How does an antibody grip a surface where greasy and polar chemistry sit side by side? The site on this target, a DUF2835 family protein from an unclassified Desulfuromonas, mixes leucines and valines with glutamines, charged side chains and backbone groups. A binder has to cover the hydrophobic parts while giving each polar group it buries a partner to replace water.

The target sequence: MPRCHFSLHLDRQQFLRYYQGQVQQILVTTEEGMRVQFPAAHLRPFLSERGIQGRFALHYEEGGKLVRLERIV

The starting antibody Fv: VH: QVQLKESGPGLVAPSQSLSITCTVSGLLLENDLWNWVRQPPGKGLEWLGMIRSSGTKNYNSTLKSRLSISKDNSKSQIFLKMNSLQTIDDARYYCVRDGEFGVGFEYWGQGTLVTVSA VL: QAVVTQESALTTSPGETVTLTCRSSTGAIKHTTVVNWVQEKPDHLFTGLIGATSNRAPGVPARFSGSLIGDKAALTITGAQTEDEAIYFCALNLGKESVFGGGTKLTVL

Structure prediction before any mutation:
Amino acid sequence: MPRCHFSLHLDRQQFLRYYQGQVQQILVTTEEGMRVQFPAAHLRPFLSERGIQGRFALHYEEGGKLVRLERIV
Amino acid sequence: QVQLKESGPGLVAPSQSLSITCTVSGLLLENDLWNWVRQPPGKGLEWLGMIRSSGTKNYNSTLKSRLSISKDNSKSQIFLKMNSLQTIDDARYYCVRDGEFGVGFEYWGQGTLVTVSA
Amino acid sequence: QAVVTQESALTTSPGETVTLTCRSSTGAIKHTTVVNWVQEKPDHLFTGLIGATSNRAPGVPARFSGSLIGDKAALTITGAQTEDEAIYFCALNLGKESVFGGGTKLTVL
């Protein structure tokens, strides 16, 4: 199953702007240098007092459909 | 107010190199990804490449052997160098910065016209 | 190299809804594909309107919206105004590169 990795560092206020419906998709640059987007709602399980912090794996089907988002560290 | 201003040579002889400087002024938001884009006379837009604040670079694969993008953070400048120019490289060249929250190509300079002639 | 195709020209009237489309030669635009929309006004006045398919830039009027429709990306202007007369480009992030469409000249009469 294809996957890619990215790092994300958003404080709570930055993330809330995505979540409150003004910004629906989040754009990341993968470690391979690709620009990809996915629904910001997939980040909700990872929200803490420090916002969204970590390195993530984005798992998708070969057709590009998102399967899941996983925090690695 | 954010401003991007390109400064280039105007006229370049065939087979010579082009160097353009983009000077950035004003308060910019957290996104610091800079693009170079060109528009040949009467034609559409062509993306040339980008540089992030981290130094990561990506180039248009059809042109990458002739392109070099760099920056000097202390001078708030981004640079484009393009080698081996021919008349097909006639265009207005733009420095373009991404905006916040995934809005690509949000802030544009006025562009600088480059003409390649013998 | 991928080719991104847009309508060359569209005409609308004030108050009408108009939709501009953006198609990739590589096939249906995927939900993970970053889509940007850029407006060009005279003389060479460019500004980004929408990124990540549907995120409006600050200050962009709510009448502008972006979406995927079928295999294409779309920019919809709901209640077009005379100042919306401009050339509109889409750009797709395909792999590590961005590819612009040819642009759509929108006329508002």

Every structure and outcome here is a computer prediction of binding, with nothing measured at the bench. Residues are numbered sequentially along each chain, rather than by an antibody scheme. Each step mutates the best design so far, called the parent, and is compared with it.

Step 1. Is binding to the target enhanced by heavy-chain V103T + light-chain N55D?

Prediction: Yes, enhanced. Light-chain N55, in CDR-L2, rests against target V23 and hydrogen-bonds to the backbone of target Q24 and Q25. Aspartate, nearly the same shape, keeps all of this and adds packing against Q24. Heavy-chain position 103 has no lasting contact as either valine or threonine. The closer fit of the aspartate may explain the gain, but the two mutations are not tested apart. Both are carried forward.

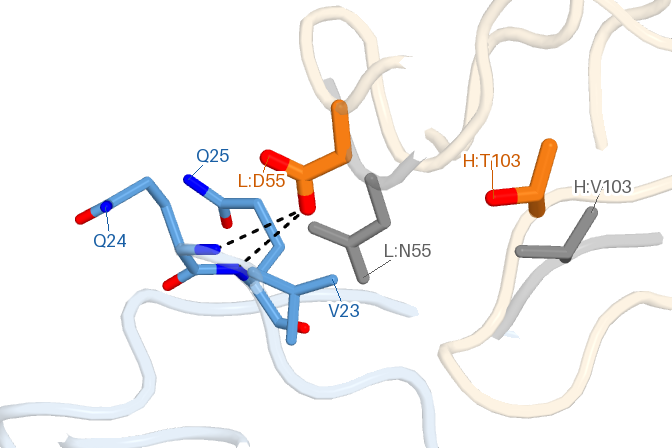
Light-chain N55D and heavy-chain V103T with target V23, Q24 and Q25; old side chains are gray, new ones orange and target residues blue. These views use one predicted model apiece and draw its polar contacts as dashes; the text counts only contacts that most of the models share.

Step 2. Claim: heavy-chain E30I + light-chain D55I binds about as well as the parent. True or false?

Prediction: False; the variant binds far worse. Heavy-chain E30 has no regular partner in the parent, whereas light-chain D55 bonds to the target backbone. Isoleucine's side chain cannot hydrogen-bond, which makes position 55 the likelier cause. The variant cannot be placed reliably on the target, so its contacts are unknown.

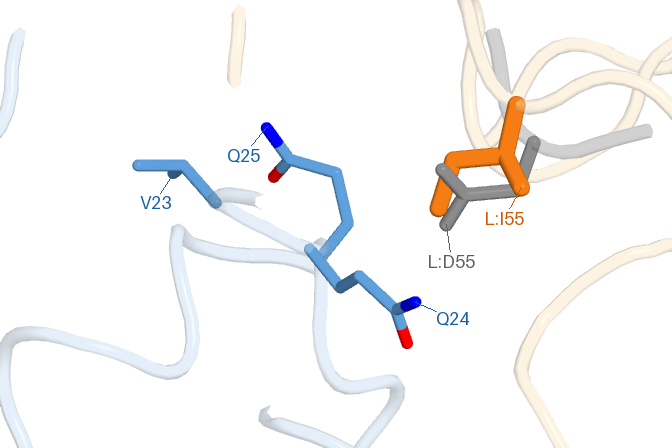
Light-chain D55I with target V23, Q24 and Q25.

Step 3. Can I order light-chain T33S + D55Y without worrying about losing binding?

Prediction: No, binding likely drops sharply. In the parent, light-chain T33 bonds to target Q37 through its backbone, which serine could also do. Tyrosine puts a large ring where the short aspartate fits against target V23 and Q24. Crowding is plausible, though there is no trustworthy model of the complex to confirm it.

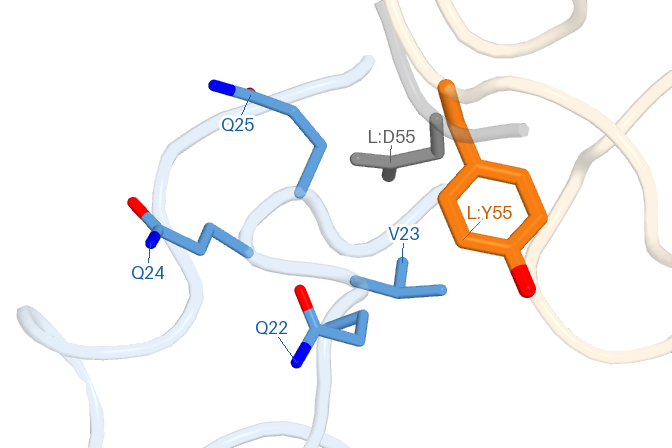
Light-chain D55Y with target Q22, V23, Q24 and Q25.

Step 4. Does heavy-chain L33A + light-chain T53N enhance binding?

Prediction: No, it is greatly diminished. Heavy-chain L33 only grazes target R35, while light-chain T53 hydrogen-bonds to target Q37. Asparagine is polar too, but its different reach may spoil that bond, and alanine removes bulk that may support CDR-H1. With the variant's placement uncertain, either could be responsible.

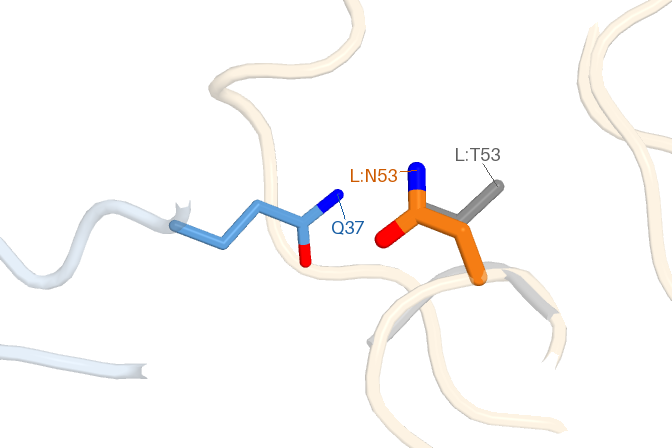
Light-chain T53N with target Q37, the variant overlaid on the parent's pose.

Step 5. Claim: heavy-chain E30H + light-chain V34F and the parent bind about equally. True or false?

Prediction: False; the variant binds worse. Light-chain V34 nestles against target L27, V36 and Q37, and a space that suits valine may be too tight for a phenyl ring. No dependable arrangement emerges for the variant, however, and the heavy-chain mutation may contribute.

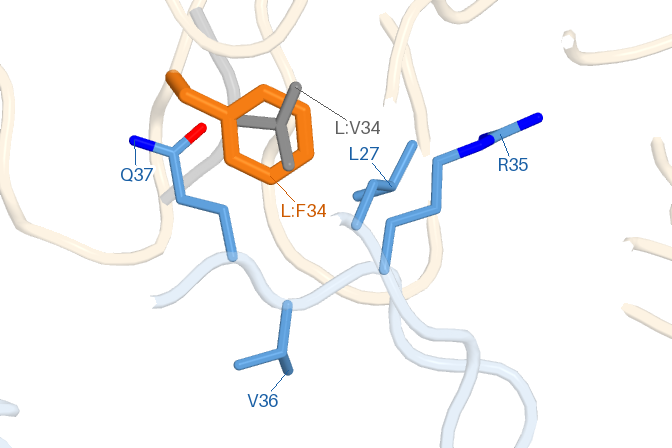
Light-chain V34F with target L27, R35, V36 and Q37.

Step 6. Can I order light-chain V35A and count on keeping binding?

Prediction: No, binding likely drops. This valine merely brushes target Q37, and the variant has no well-defined position on the target, so contacts explain little. The side chain may instead brace CDR-L1, whose preceding residues meet the target directly.

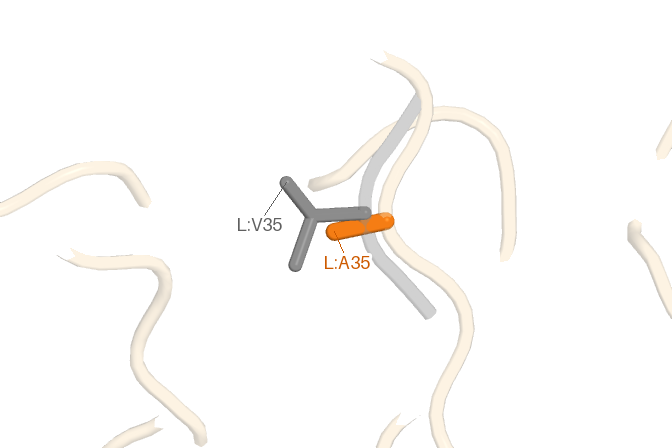
Light-chain V35A, with no target residue near enough to draw.

Step 7. Is binding enhanced by heavy-chain G99Y + F101Y?

Prediction: Yes, enhanced. Heavy-chain F101, in CDR-H3, lies against target R17, Y18 and V23. As tyrosine it sits instead on the hydrophobic side chains of target L8, L10 and I26 and pairs backbone to backbone with target L27. The new heavy-chain Y99 skims target R35, where glycine had no stable contact.

Elsewhere in the heavy chain, R52 gains packing against target T29 and the E100 backbone bonds to target R35, while D98 loses its salt bridge to that arginine. The benefit seems to come from reseating the loop, and neither mutation can claim it alone. Both join the parent.

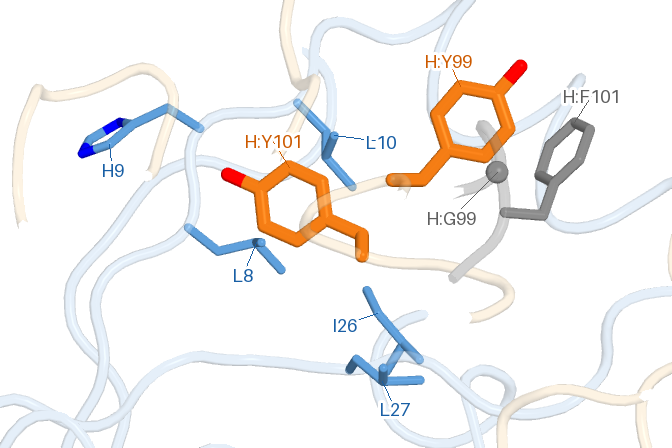
Heavy-chain F101Y and G99Y with target L8, H9, L10, I26 and L27, the old binder overlaid on the new pose.

Step 8. Claim: heavy-chain L33R + D98E leaves binding about where it is. True or false?

Prediction: False; the variant binds worse. The longer glutamate restores the salt bridge to target R35 that heavy-chain D98 no longer makes. The new arginine hydrogen-bonds to target T29, but also presses its positive charge against R35, which leucine only grazed. Repulsion may outweigh the added bonds.

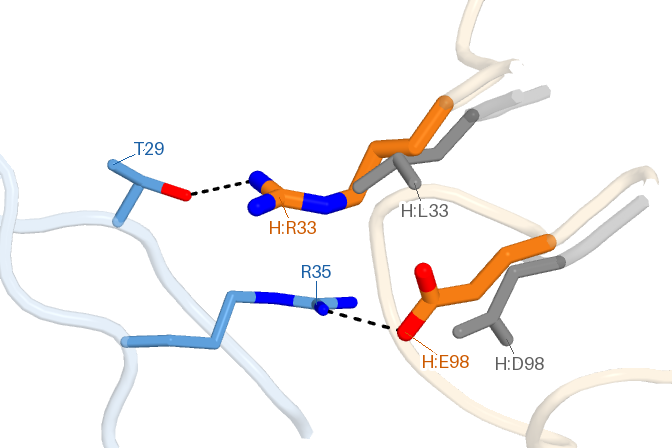
Heavy-chain L33R and D98E with target T29 and R35.

Step 9. Can I order light-chain T32I without worrying about losing binding?

Prediction: Yes, binding should improve. The threonine pairs its backbone with that of target Q37 and leans on target G64. Isoleucine keeps both contacts, reaches target V36 and Y60, and adds a backbone hydrogen bond with G64. Both side chains are beta-branched, so the swap probably preserves the local shape while offering these hydrophobic neighbors more carbon in place of a hydroxyl. This variant becomes the parent.

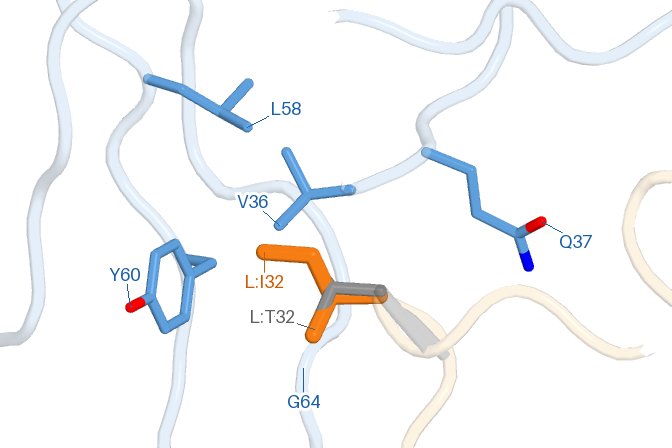
Light-chain T32I with target V36, Q37, L58, Y60 and G64.

Step 10. Does light-chain D55W + G95F enhance binding?

Prediction: No, it is greatly diminished. Tryptophan loses the aspartate's packing and hydrogen bonds along target V23 to Q25. Phenylalanine offers little in return, adding only a faint touch on target G33 to glycine's equally faint ones on M34 and R35. All three larger, greasier replacements for light-chain D55 have fared badly, which suggests a need for a small polar residue, although each came with a second mutation.

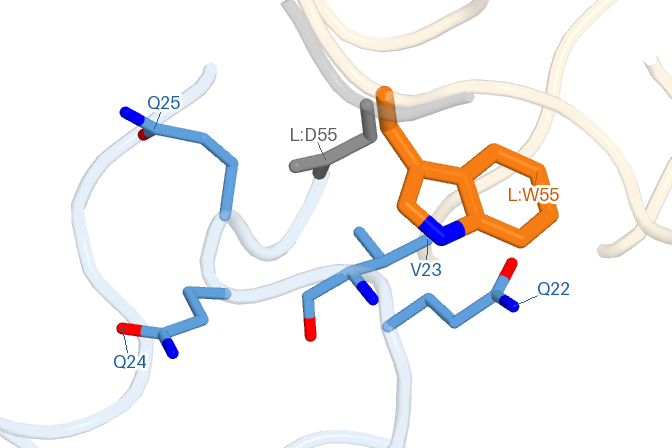
Light-chain D55W with target Q22, V23, Q24 and Q25.

Step 11. Claim: heavy-chain Y99G + light-chain I32M binds about as well as the parent. True or false?

Prediction: False; the variant binds worse. Methionine keeps the same partners as isoleucine. Heavy-chain Y99, which in this parent rests on target Y18, loses that contact as glycine. Two backbone bonds go too, heavy-chain E100 to target R35 and heavy-chain Y101 to target L27, while the heavy-chain D98 salt bridge returns. Flexible glycine may let CDR-H3 slip, though a cost from methionine cannot be excluded.

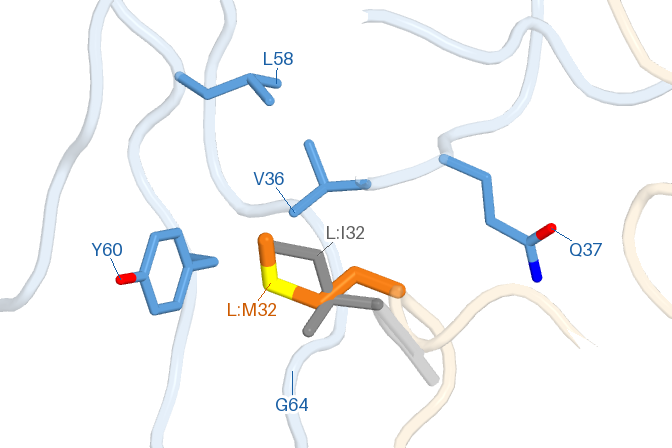
Light-chain I32M with target V36, Q37, L58, Y60 and G64.

Step 12. Can I order heavy-chain Y99W + light-chain T33D without putting binding at risk?

Prediction: No, binding likely drops. Tryptophan gives up tyrosine's packing against target Y18 for a glancing contact with target R35, so being aromatic may not be enough here. The aspartate retains threonine's backbone bond to target Q37, but could carry its own cost by bringing a charge into the interface.

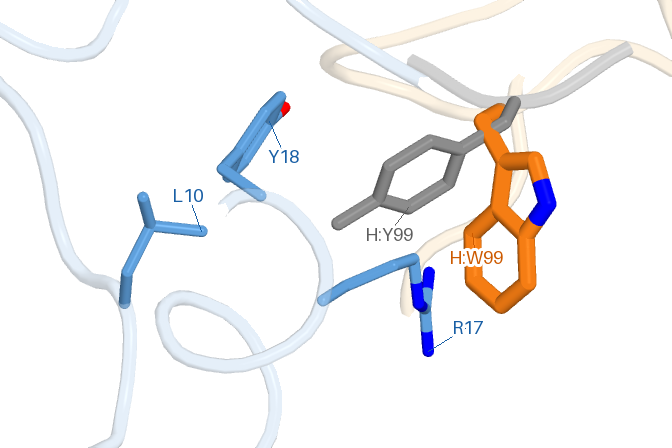
Heavy-chain Y99W with target L10, R17 and Y18.

Step 13. Is binding enhanced by heavy-chain L29W + light-chain K30P?

Prediction: No, essentially unaltered. The heavy-chain mutation loses a marginal touch on target Y18. The light-chain mutation trades packing against target G63 for slight contact with G63 and G64. These side chains appear to contribute little, and the parent stays.

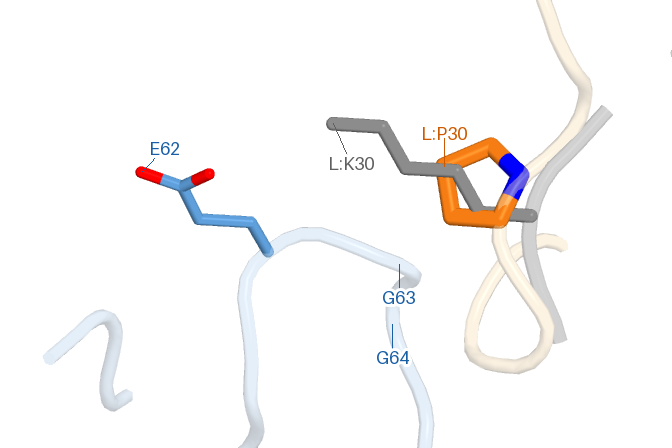
Light-chain K30P with target E62, G63 and G64.

Step 14. Claim: heavy-chain E30N + Y101V and the parent bind about equally. True or false?

Prediction: False; the variant binds worse. Valine still meets target L10 and I26 and picks up Y18, but lacks tyrosine's contact with L8 and backbone pairing with L27. Heavy-chain Y99 leaves target Y18 and bonds through its backbone to target R35. Valine may be too small to hold the loop in the same place. The other mutation clouds the picture: heavy-chain E30 now hydrogen-bonds to target Q14 near the like-charged target D11, and asparagine removes both the bond and the possible repulsion.

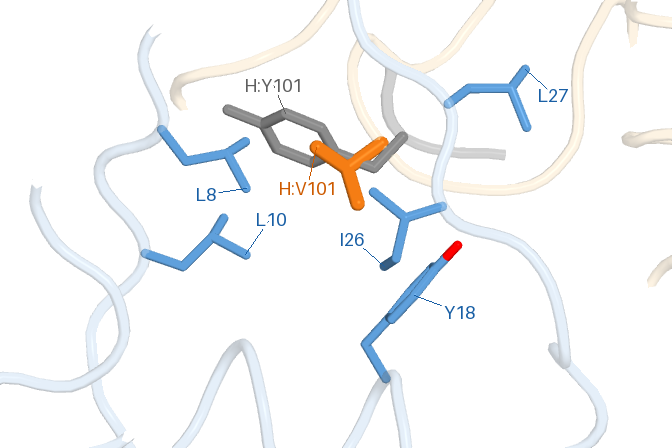
Heavy-chain Y101V with target L8, L10, Y18, I26 and L27.

Step 15. Can I order heavy-chain T103P + light-chain K30F without worrying about losing binding?

Prediction: No, binding likely falls a long way. Proline just reaches target V23, where threonine had no regular contact, and phenylalanine extends lysine's packing from target G63 to G64. Yet heavy-chain Y99 comes off target Y18, and light-chain H31 loses a backbone bond with target G63. The damage may be indirect, with rigid proline distorting CDR-H3 or the ring shifting CDR-L1.

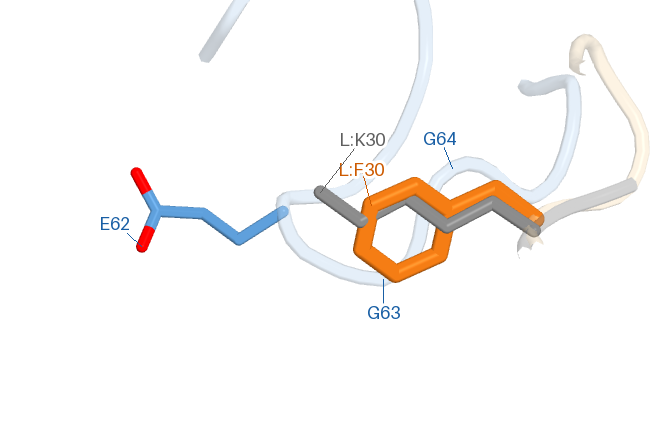
Light-chain K30F with target E62, G63 and G64.

Step 16. Does heavy-chain E100D enhance binding?

Prediction: No, it is diminished. Aspartate keeps the backbone bond to target R35 and adds a hydrogen bond to target T29. Heavy-chain D98 and Y99 also gain polar links to R35, and heavy-chain Y101 bonds to the backbone of target H9. Against that, heavy-chain Y99 again loses target Y18, and light-chain H31 its bond with target G63. New polar contacts must pay for displacing water, so they may be worth less than what is lost.

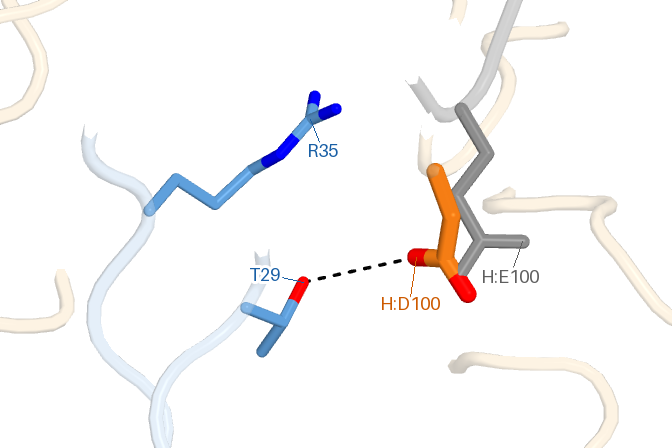
Heavy-chain E100D with target T29 and R35.

The best design is the one from step 9, carrying heavy-chain G99Y + F101Y + V103T and light-chain T32I + N55D. It is predicted to bind far better than the start, with moderate confidence in the modelled interface.

Its sequence: VH: QVQLKESGPGLVAPSQSLSITCTVSGLLLENDLWNWVRQPPGKGLEWLGMIRSSGTKNYNSTLKSRLSISKDNSKSQIFLKMNSLQTIDDARYYCVRDYEYGTGFEYWGQGTLVTVSA VL: QAVVTQESALTTSPGETVTLTCRSSTGAIKHITVVNWVQEKPDHLFTGLIGATSDRAPGVPARFSGSLIGDKAALTITGAQTEDEAIYFCALNLGKESVFGGGTKLTVL

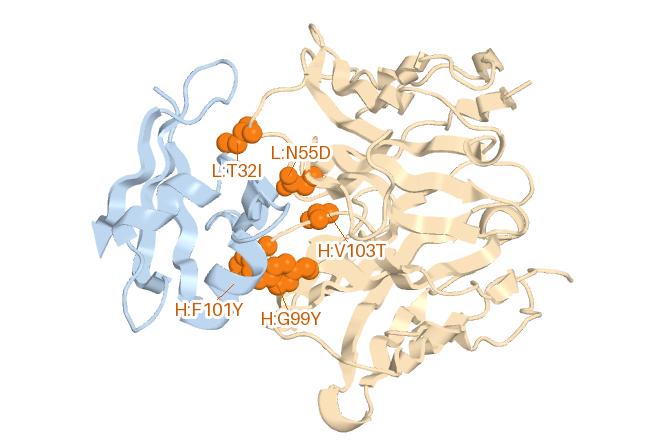
The whole final complex, with the target pale blue, the binder pale orange and side chains that differ from the start as orange spheres.

So what does this target want? The predictions favor hydrophobic packing coupled to backbone hydrogen bonds. In the heavy chain, that means tyrosine at 101 to cover target L8, L10 and I26 and pair with L27, tyrosine at 99 against target Y18, and glutamate rather than aspartate between them. In the light chain, it means isoleucine at 32 against target V36 and Y60, compact valines at 34 and 35, threonine at 53 to bond with target Q37, and a small polar residue such as aspartate at 55 beside the backbone of target Q24 and Q25.

Although most of the evidence comes from paired mutations, the predictions argue against bulk at light-chain 34 and 55, positive charge beside target R35, and glycine at heavy-chain 99 or proline at 103. They also disfavor chasing a salt bridge to target R35 at the expense of the surrounding fit: every variant that regains it is predicted to bind worse than its parent.